Student: The target is the pre-tape measure chaperone protein: MTDKIKIDMLDLFSTDRESEEAGVWIYLDEAEQTGFKIRALGAKAVLDLREELTKKYQSLIRAGGKLPDEKVEEINLKVIAGGVLADWKGIIVGGEEIPYSAEAAYTVLSNPKLGKMSAFIAQHSMDAQNYRDDAREDAAKN

The starting design is an 84-residue minibinder: SRPPIDRAFLERLLAALARKDEERVARFAADVRSPDEVPRLIPLFGELVRESGDADSPAGQKLQFAFFGFFTSLLQRFRQEAKQ

Predicted structure:
Amino acid sequence: MTDKIKIDMLDLFSTDRESEEAGVWIYLDEAEQTGFKIRALGAKAVLDLREELTKKYQSLIRAGGKLPDEKVEEINLKVIAGGVLADWKGIIVGGEEIPYSAEAAYTVLSNPKLGKMSAFIAQHSMDAQNYRDDAREDAAKN
Amino acid sequence: SRPPIDRAFLERLLAALARKDEERVARFAADVRSPDEVPRLIPLFGELVRESGDADSPAGQKLQFAFFGFFTSLLQRFRQEAKQ
């Protein structure tokens, strides 16, 4: 029988790396004119937003209830748009450049023709190499 | 003892997510008892999506969203438990 194992949340979810909490720029072009500022999956801002968006469903969730698929997708997309995304630049949709805001990002990412965009953002938030100082900064210079 | 949290575990989890089998997903979430297991699953997820050939398809995009949702809810749970 295994006794309890102490887990230090700072070792697992630490935000002592400012890049994880502030976000890192991930560019689509070498000129760095088009890109996303992406927080790490476990950043405080990401988890705080998810907690806020799920707060009104806590009783339902504790009772073992099930949110509709559309609501689950809405929550996840809002977490990406306003929590994982900290900023973007050079984002043009239909010929119009759209400044970043959480609300604008949710609207853009809700477009079913742009599903690759939200997937790209989510994927990079889960890639630990983006937040390693020595490996990612060196690779970004190339 | 619980089954290992490995590639086979992830394959079963992803199948349950794809079928929207919420009860089975909840059982998989309960089987993750250590927060340090989460970072080990993320690279395996990337491999499985690439192997499927579906990363760019609508189905693959939905699966990536489901996986993102699973991990964020799991990390939120661990954070709440640590504050208790």

How does it sit?

Tutor: All structures and outcomes here are predictions, and experiments might disagree. The binder's fourth helix lays F65, F68 and L75 on a hydrophobic target surface that includes L41, L47 and I80. Binder R79 forms salt bridges with target D48 and E51.

Student: I'll give edits on the binder and contacts on the target. The first round changes T to Y at position 72 and Q to R at position 80. T72 touches L41 and hydrogen-bonds to R50; Q80 grazes E51. Is binding lost?

Tutor: Yes, predicted binding declines. Y72 meets L41, V46 and L47, while R80 has no stable partner. Losing the R50 hydrogen bond may outweigh the added packing, though either edit could be responsible.

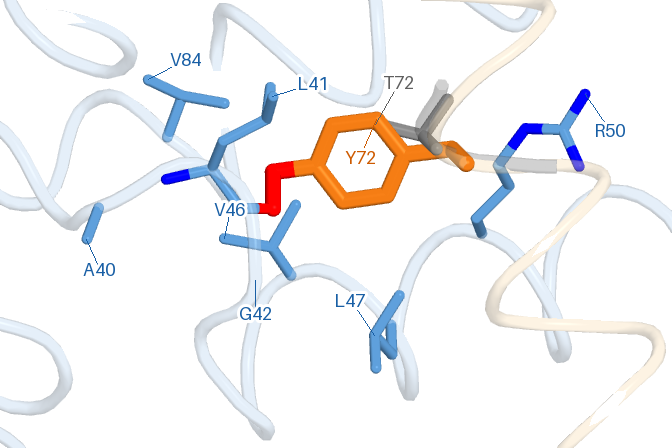
T to Y at position 72 near target L41 and R50, with the old side chain gray, the new orange and target residues blue. Throughout, dashed lines are the polar contacts of just the one model drawn; a bond that most other predictions lack is treated as absent in the text.

Student: Next come Q to H at position 64, which brushes A119 and Q123, and F to K at position 71, which rests on L41. How does predicted affinity change?

Tutor: It falls sharply, and the binder cannot be placed reliably. A charge beside hydrophobic L41 may be costly, but there are no contacts to confirm that.

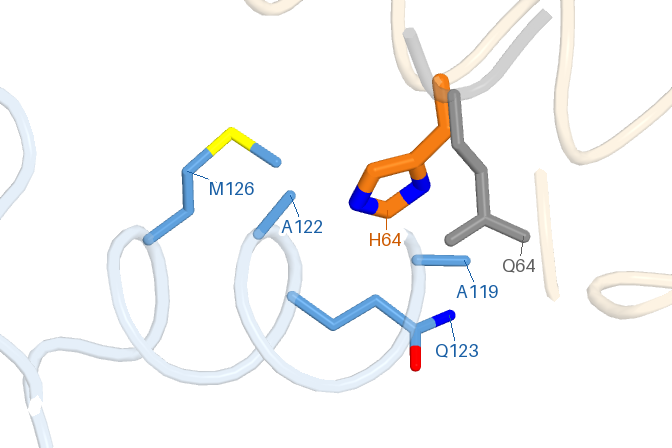
Q to H at position 64, near target A119 and Q123.

Student: Take S to L at position 34, without stable contacts, and R to K at position 79, which holds L47, D48 and E51. Gain or loss?

Tutor: Seemingly a loss, as modelled. K79 keeps the L47 packing and D48 salt bridge, but loses E51 and the hydrogen bond to L47's backbone. Arginine's broader tip probably reaches more partners.

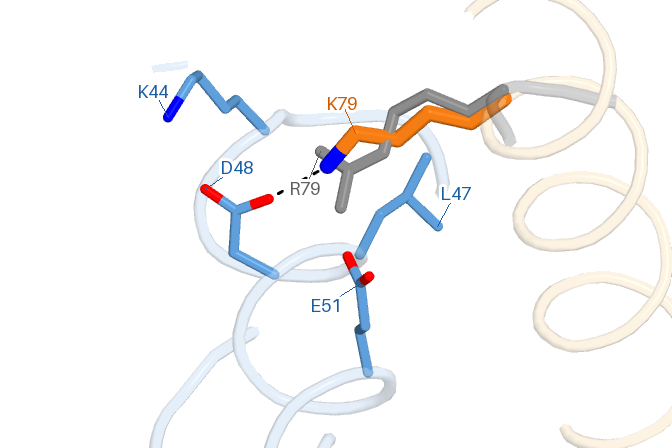
R to K at position 79, near target L47, D48 and E51.

Student: Is binding lost with R to A at position 19, off the interface, and I to V at position 42, against M126?

Tutor: No, it's predicted to be preserved. V42 still reaches M126, so a smaller hydrophobic side chain apparently suffices.

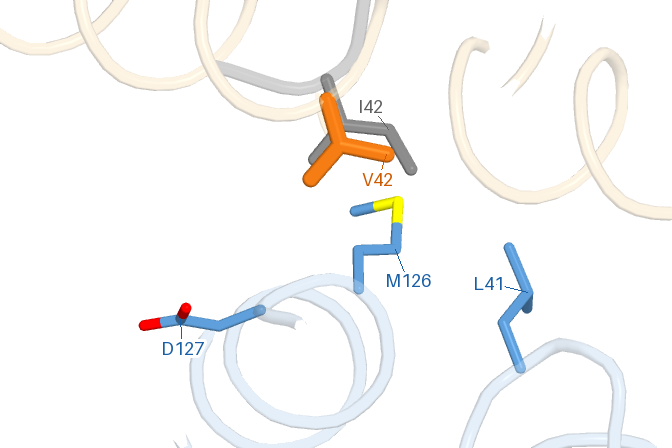
I to V at position 42, near target M126.

Student: Describe the effect of K to L at position 20, a loop residue salt-bridged to D69.

Tutor: Predicted affinity holds steady. L20 makes no lasting contact, suggesting that the bridge contributes little.

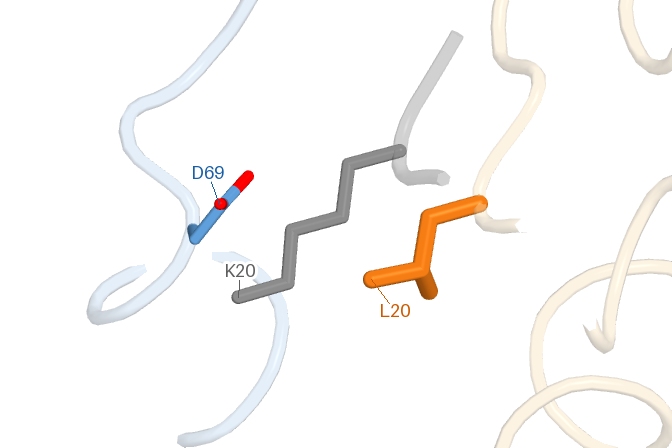
K to L at position 20, near target D69.

Student: What about S to D at position 34, off the interface, with Q to V at position 61, which touches G115 and K116?

Tutor: Seemingly a wash for predicted binding. V61 adds A119 to those contacts without evident benefit, and D34 finds no partner.

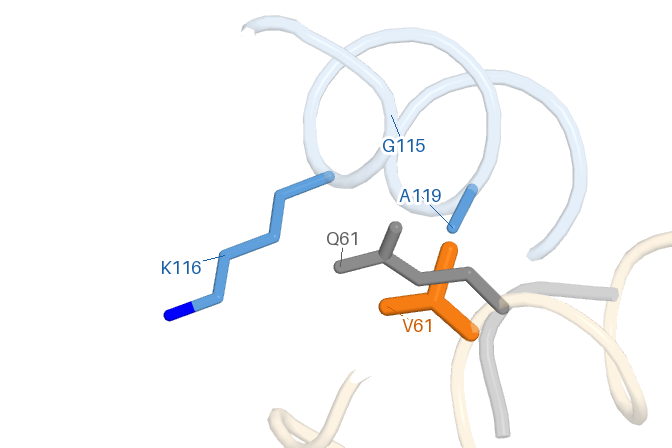
Q to V at position 61, near target G115, K116 and A119.

Student: Now F to Y at position 68, nestled among L41, V79, I80, V84 and A122, and Q to M at position 80, grazing E51. Is binding lost?

Tutor: Yes, computed binding declines. Y68 loses V79, while M80 still only grazes E51. The hydroxyl probably suits this hydrophobic pocket poorly, though that edit isn't isolated.

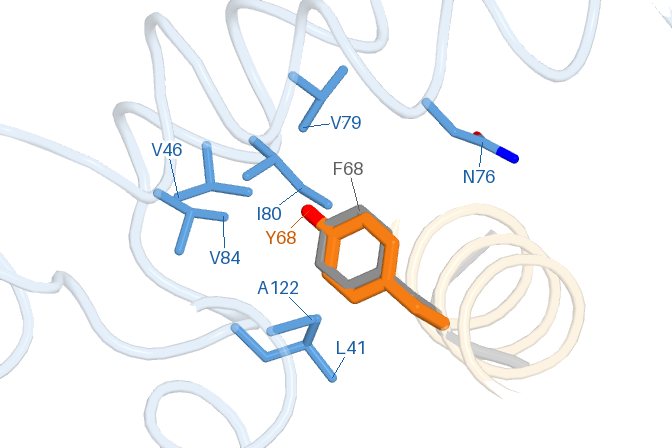
F to Y at position 68, near target V79, I80 and V84.

Student: How does affinity respond to Q to A at position 61, beside G115 and K116?

Tutor: It's predicted to hold steady. A61 touches only K116, so this position seems undemanding.

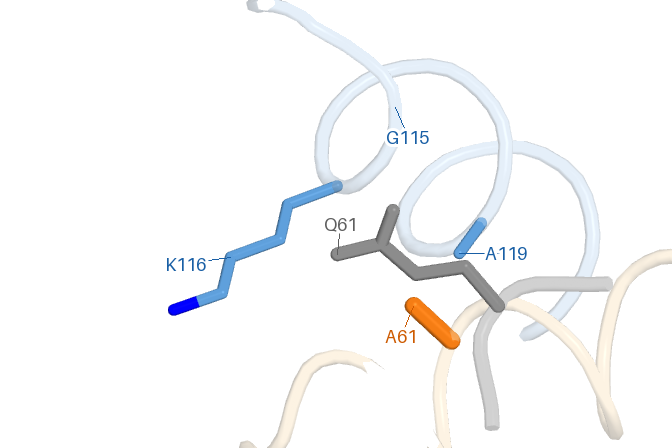
Q to A at position 61, near target G115 and K116.

Student: Consider L to K at position 75, lying on L41 and L47, and F to N at position 78, without a stable target partner. Gain or loss?

Tutor: A predicted loss. K75 keeps both contacts but brings charge to a greasy patch, a plausible penalty. N78 stays uninvolved, though it might affect the binder's own packing.

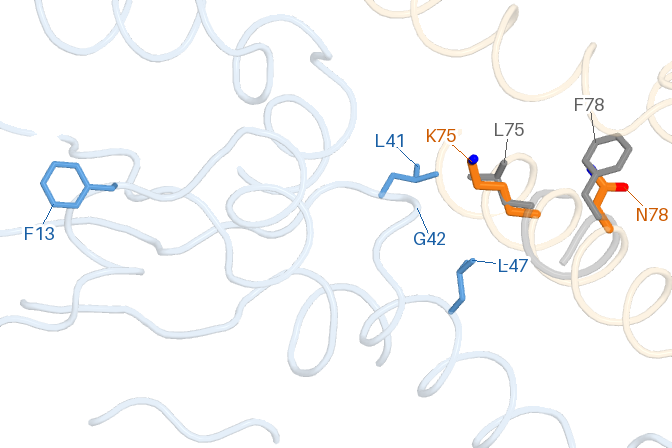
L to K at position 75 and F to N at position 78, with target L41 and L47.

Student: Is binding lost with L to Y at position 75, on those same leucines, and Q to K at position 76, which touches E51 and hydrogen-bonds to R50?

Tutor: Yes, predicted binding declines steeply, leaving no trustworthy arrangement to inspect. Tyrosine might crowd the leucines, or lysine might repel R50.

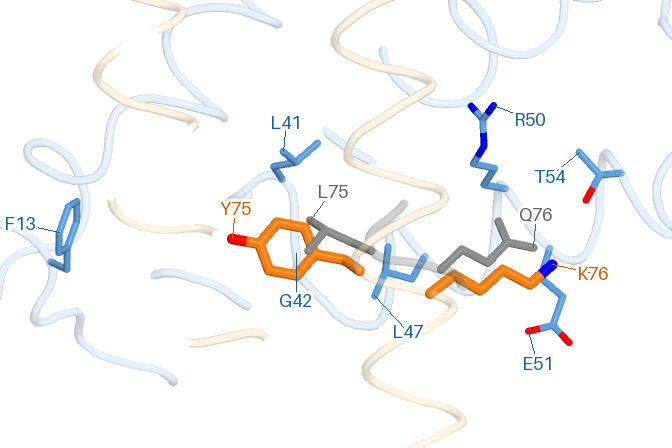
L to Y at position 75 and Q to K at position 76, near target L47 and R50.

Student: Describe the effect of D to E at position 56, in a loop and salt-bridged to K116.

Tutor: Predicted affinity holds steady. E56 hardly reaches K116, so this bridge also looks dispensable. The starting sequence remains the working design.

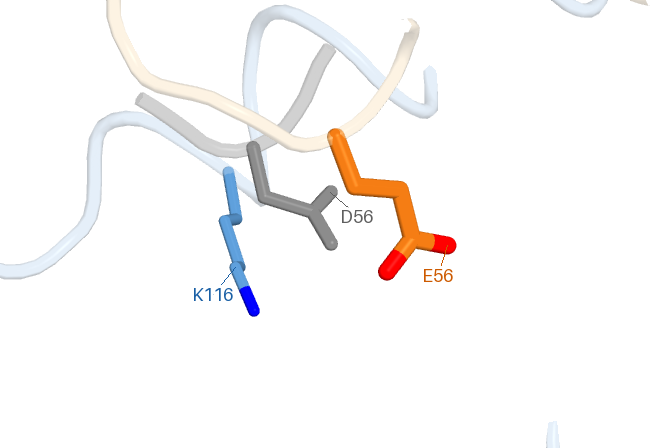
D to E at position 56, near target K116.

Student: Is F to V at position 65, which presses against L77, I80 and S118, a gain or a loss?

Tutor: A large predicted gain, and it becomes the working design. V65 keeps I80 and S118. Binder Q61 gains a hydrogen bond to K116's backbone and binder Q64 meets A119, although binder K20 loses its salt bridge. The smaller side chain may let the helix settle better.

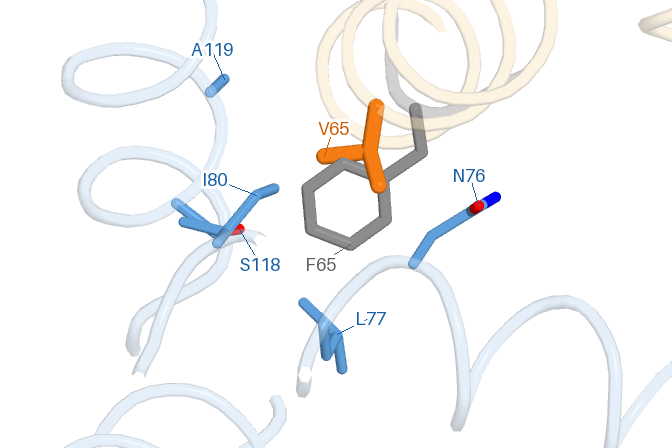
F to V at position 65, near target L77, I80 and S118.

Student: From there, take T to Y at position 72 and Q to S at position 76. Both old residues hydrogen-bond to R50, and they touch L41 and E51 respectively. Is binding lost?

Tutor: Yes, modelled binding declines. S76 keeps its R50 bond, while Y72 bonds to G42's backbone instead. Binder F68 and F71 lose L41, and binder L75 loses L47, so the bulky tyrosine may displace its neighbours.

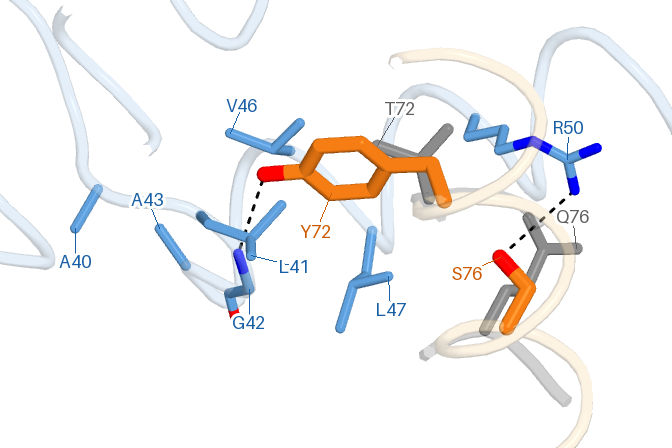
T to Y at position 72 and Q to S at position 76, near target G42 and R50.

Student: What follows from P to Y at position 39, without stable contacts in the third helix, and Q to V at position 76, against R50 and E51?

Tutor: Predicted affinity rises, and both edits join the working design. Y39 skims L41 and G42. V76 gives up the hydrogen bond but lies against L47, R50 and E51, and binder T72 also reaches L47. Better hydrophobic packing is plausible, though neither edit earns sole credit.

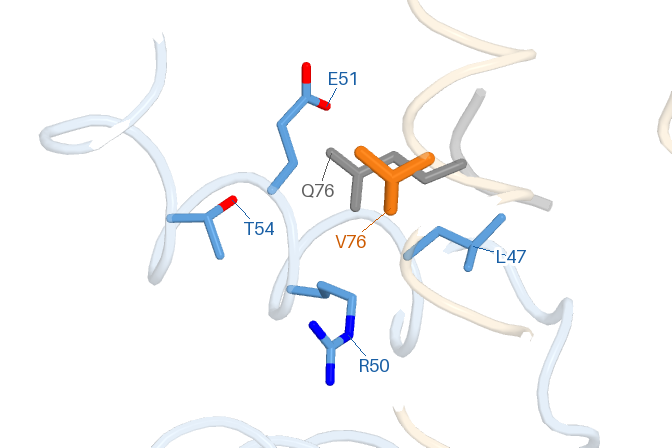
Q to V at position 76, near target L47, R50 and E51.

Student: Next are Q to M at position 61, touching G115, K116 and A119, and S to N at position 73, brushing R50. Gain or loss?

Tutor: Seemingly neither, by prediction, so they aren't kept. M61 retains the packing without the backbone hydrogen bond, while N73 gains a bond to R50. These may cancel, or both may matter little.

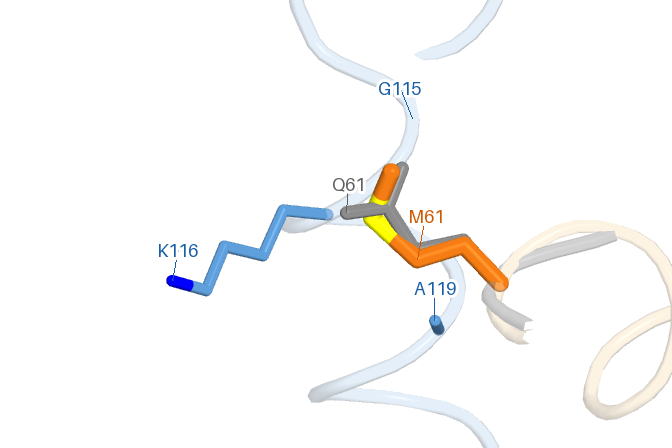
Q to M at position 61, near target G115, K116 and A119.

Student: Is binding lost with F to L at position 45, on M126, and F to L at position 68, in the hydrophobic pocket?

Tutor: No, it's predicted to be preserved, and the working design stands. L45 keeps M126, but L68 retains only I80 and A122. The contacts don't explain that tolerance; perhaps staying nonpolar matters most.

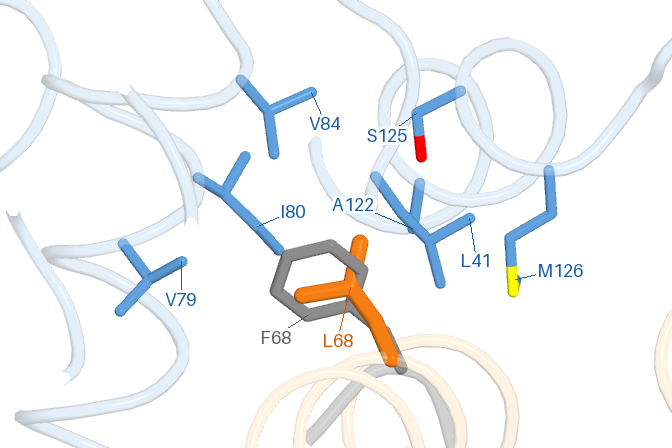
F to L at position 68, near target I80 and A122.

Student: Take E to H at position 22, in the second helix, and F to A at position 71. E22 pairs with K66 but sits near negatively charged D69; F71 now touches M126. How does predicted affinity change?

Tutor: It rises, and both edits are kept. H22 rests on K66 and hydrogen-bonds to D69, plausibly relieving repulsion. A71 only grazes L41, while binder Q64 gains Q123 and binder F67 gains M126. Either edit could drive the improvement.

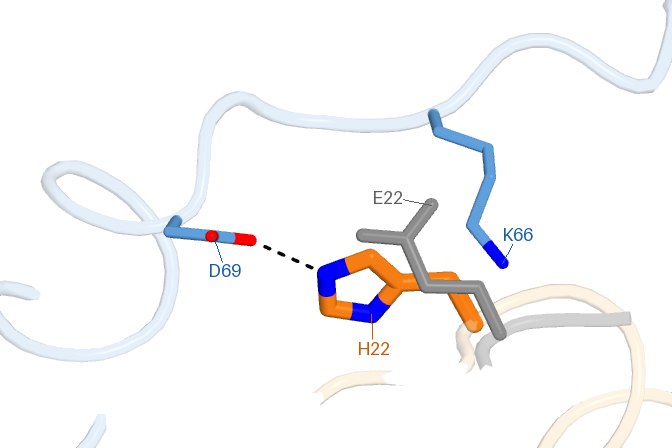
E to H at position 22, near target K66 and D69.

Student: Which design is best overall?

Tutor: The one carrying H22, Y39, V65, A71 and V76, predicted to bind far better than the start: SRPPIDRAFLERLLAALARKDHERVARFAADVRSPDEVYRLIPLFGELVRESGDADSPAGQKLQVAFFGFATSLLVRFRQEAKQ

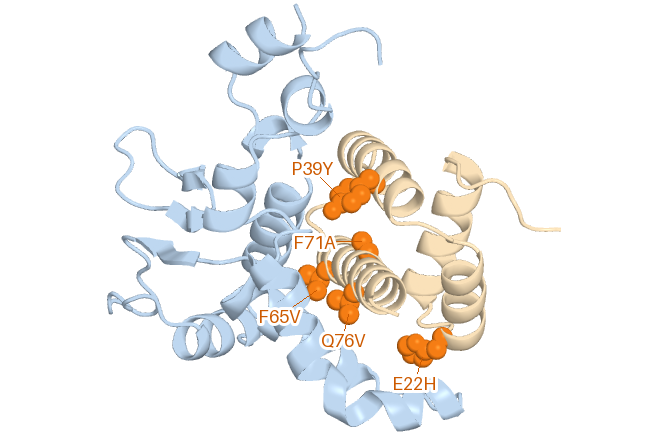
The final complex, with the target pale blue, the binder pale orange and side chains differing from the start as orange spheres.

Student: What does this target want from a binder?

Tutor: The predictions favor a fourth helix with a closely fitting, largely nonpolar face. On the binder, that means valine at 65, phenylalanine or leucine at 68 and leucine at 75, with threonine at 72 for target R50 and arginine at 79 for target D48 and E51. They also favor valine at 76 together with tyrosine at 39, and histidine at 22 together with alanine at 71. Positions 20, 56 and 61 are forgiving.

The cautions all come from paired edits: avoid tyrosine at 68, 72 or 75, and lysine at 71, 75, 76 or 79.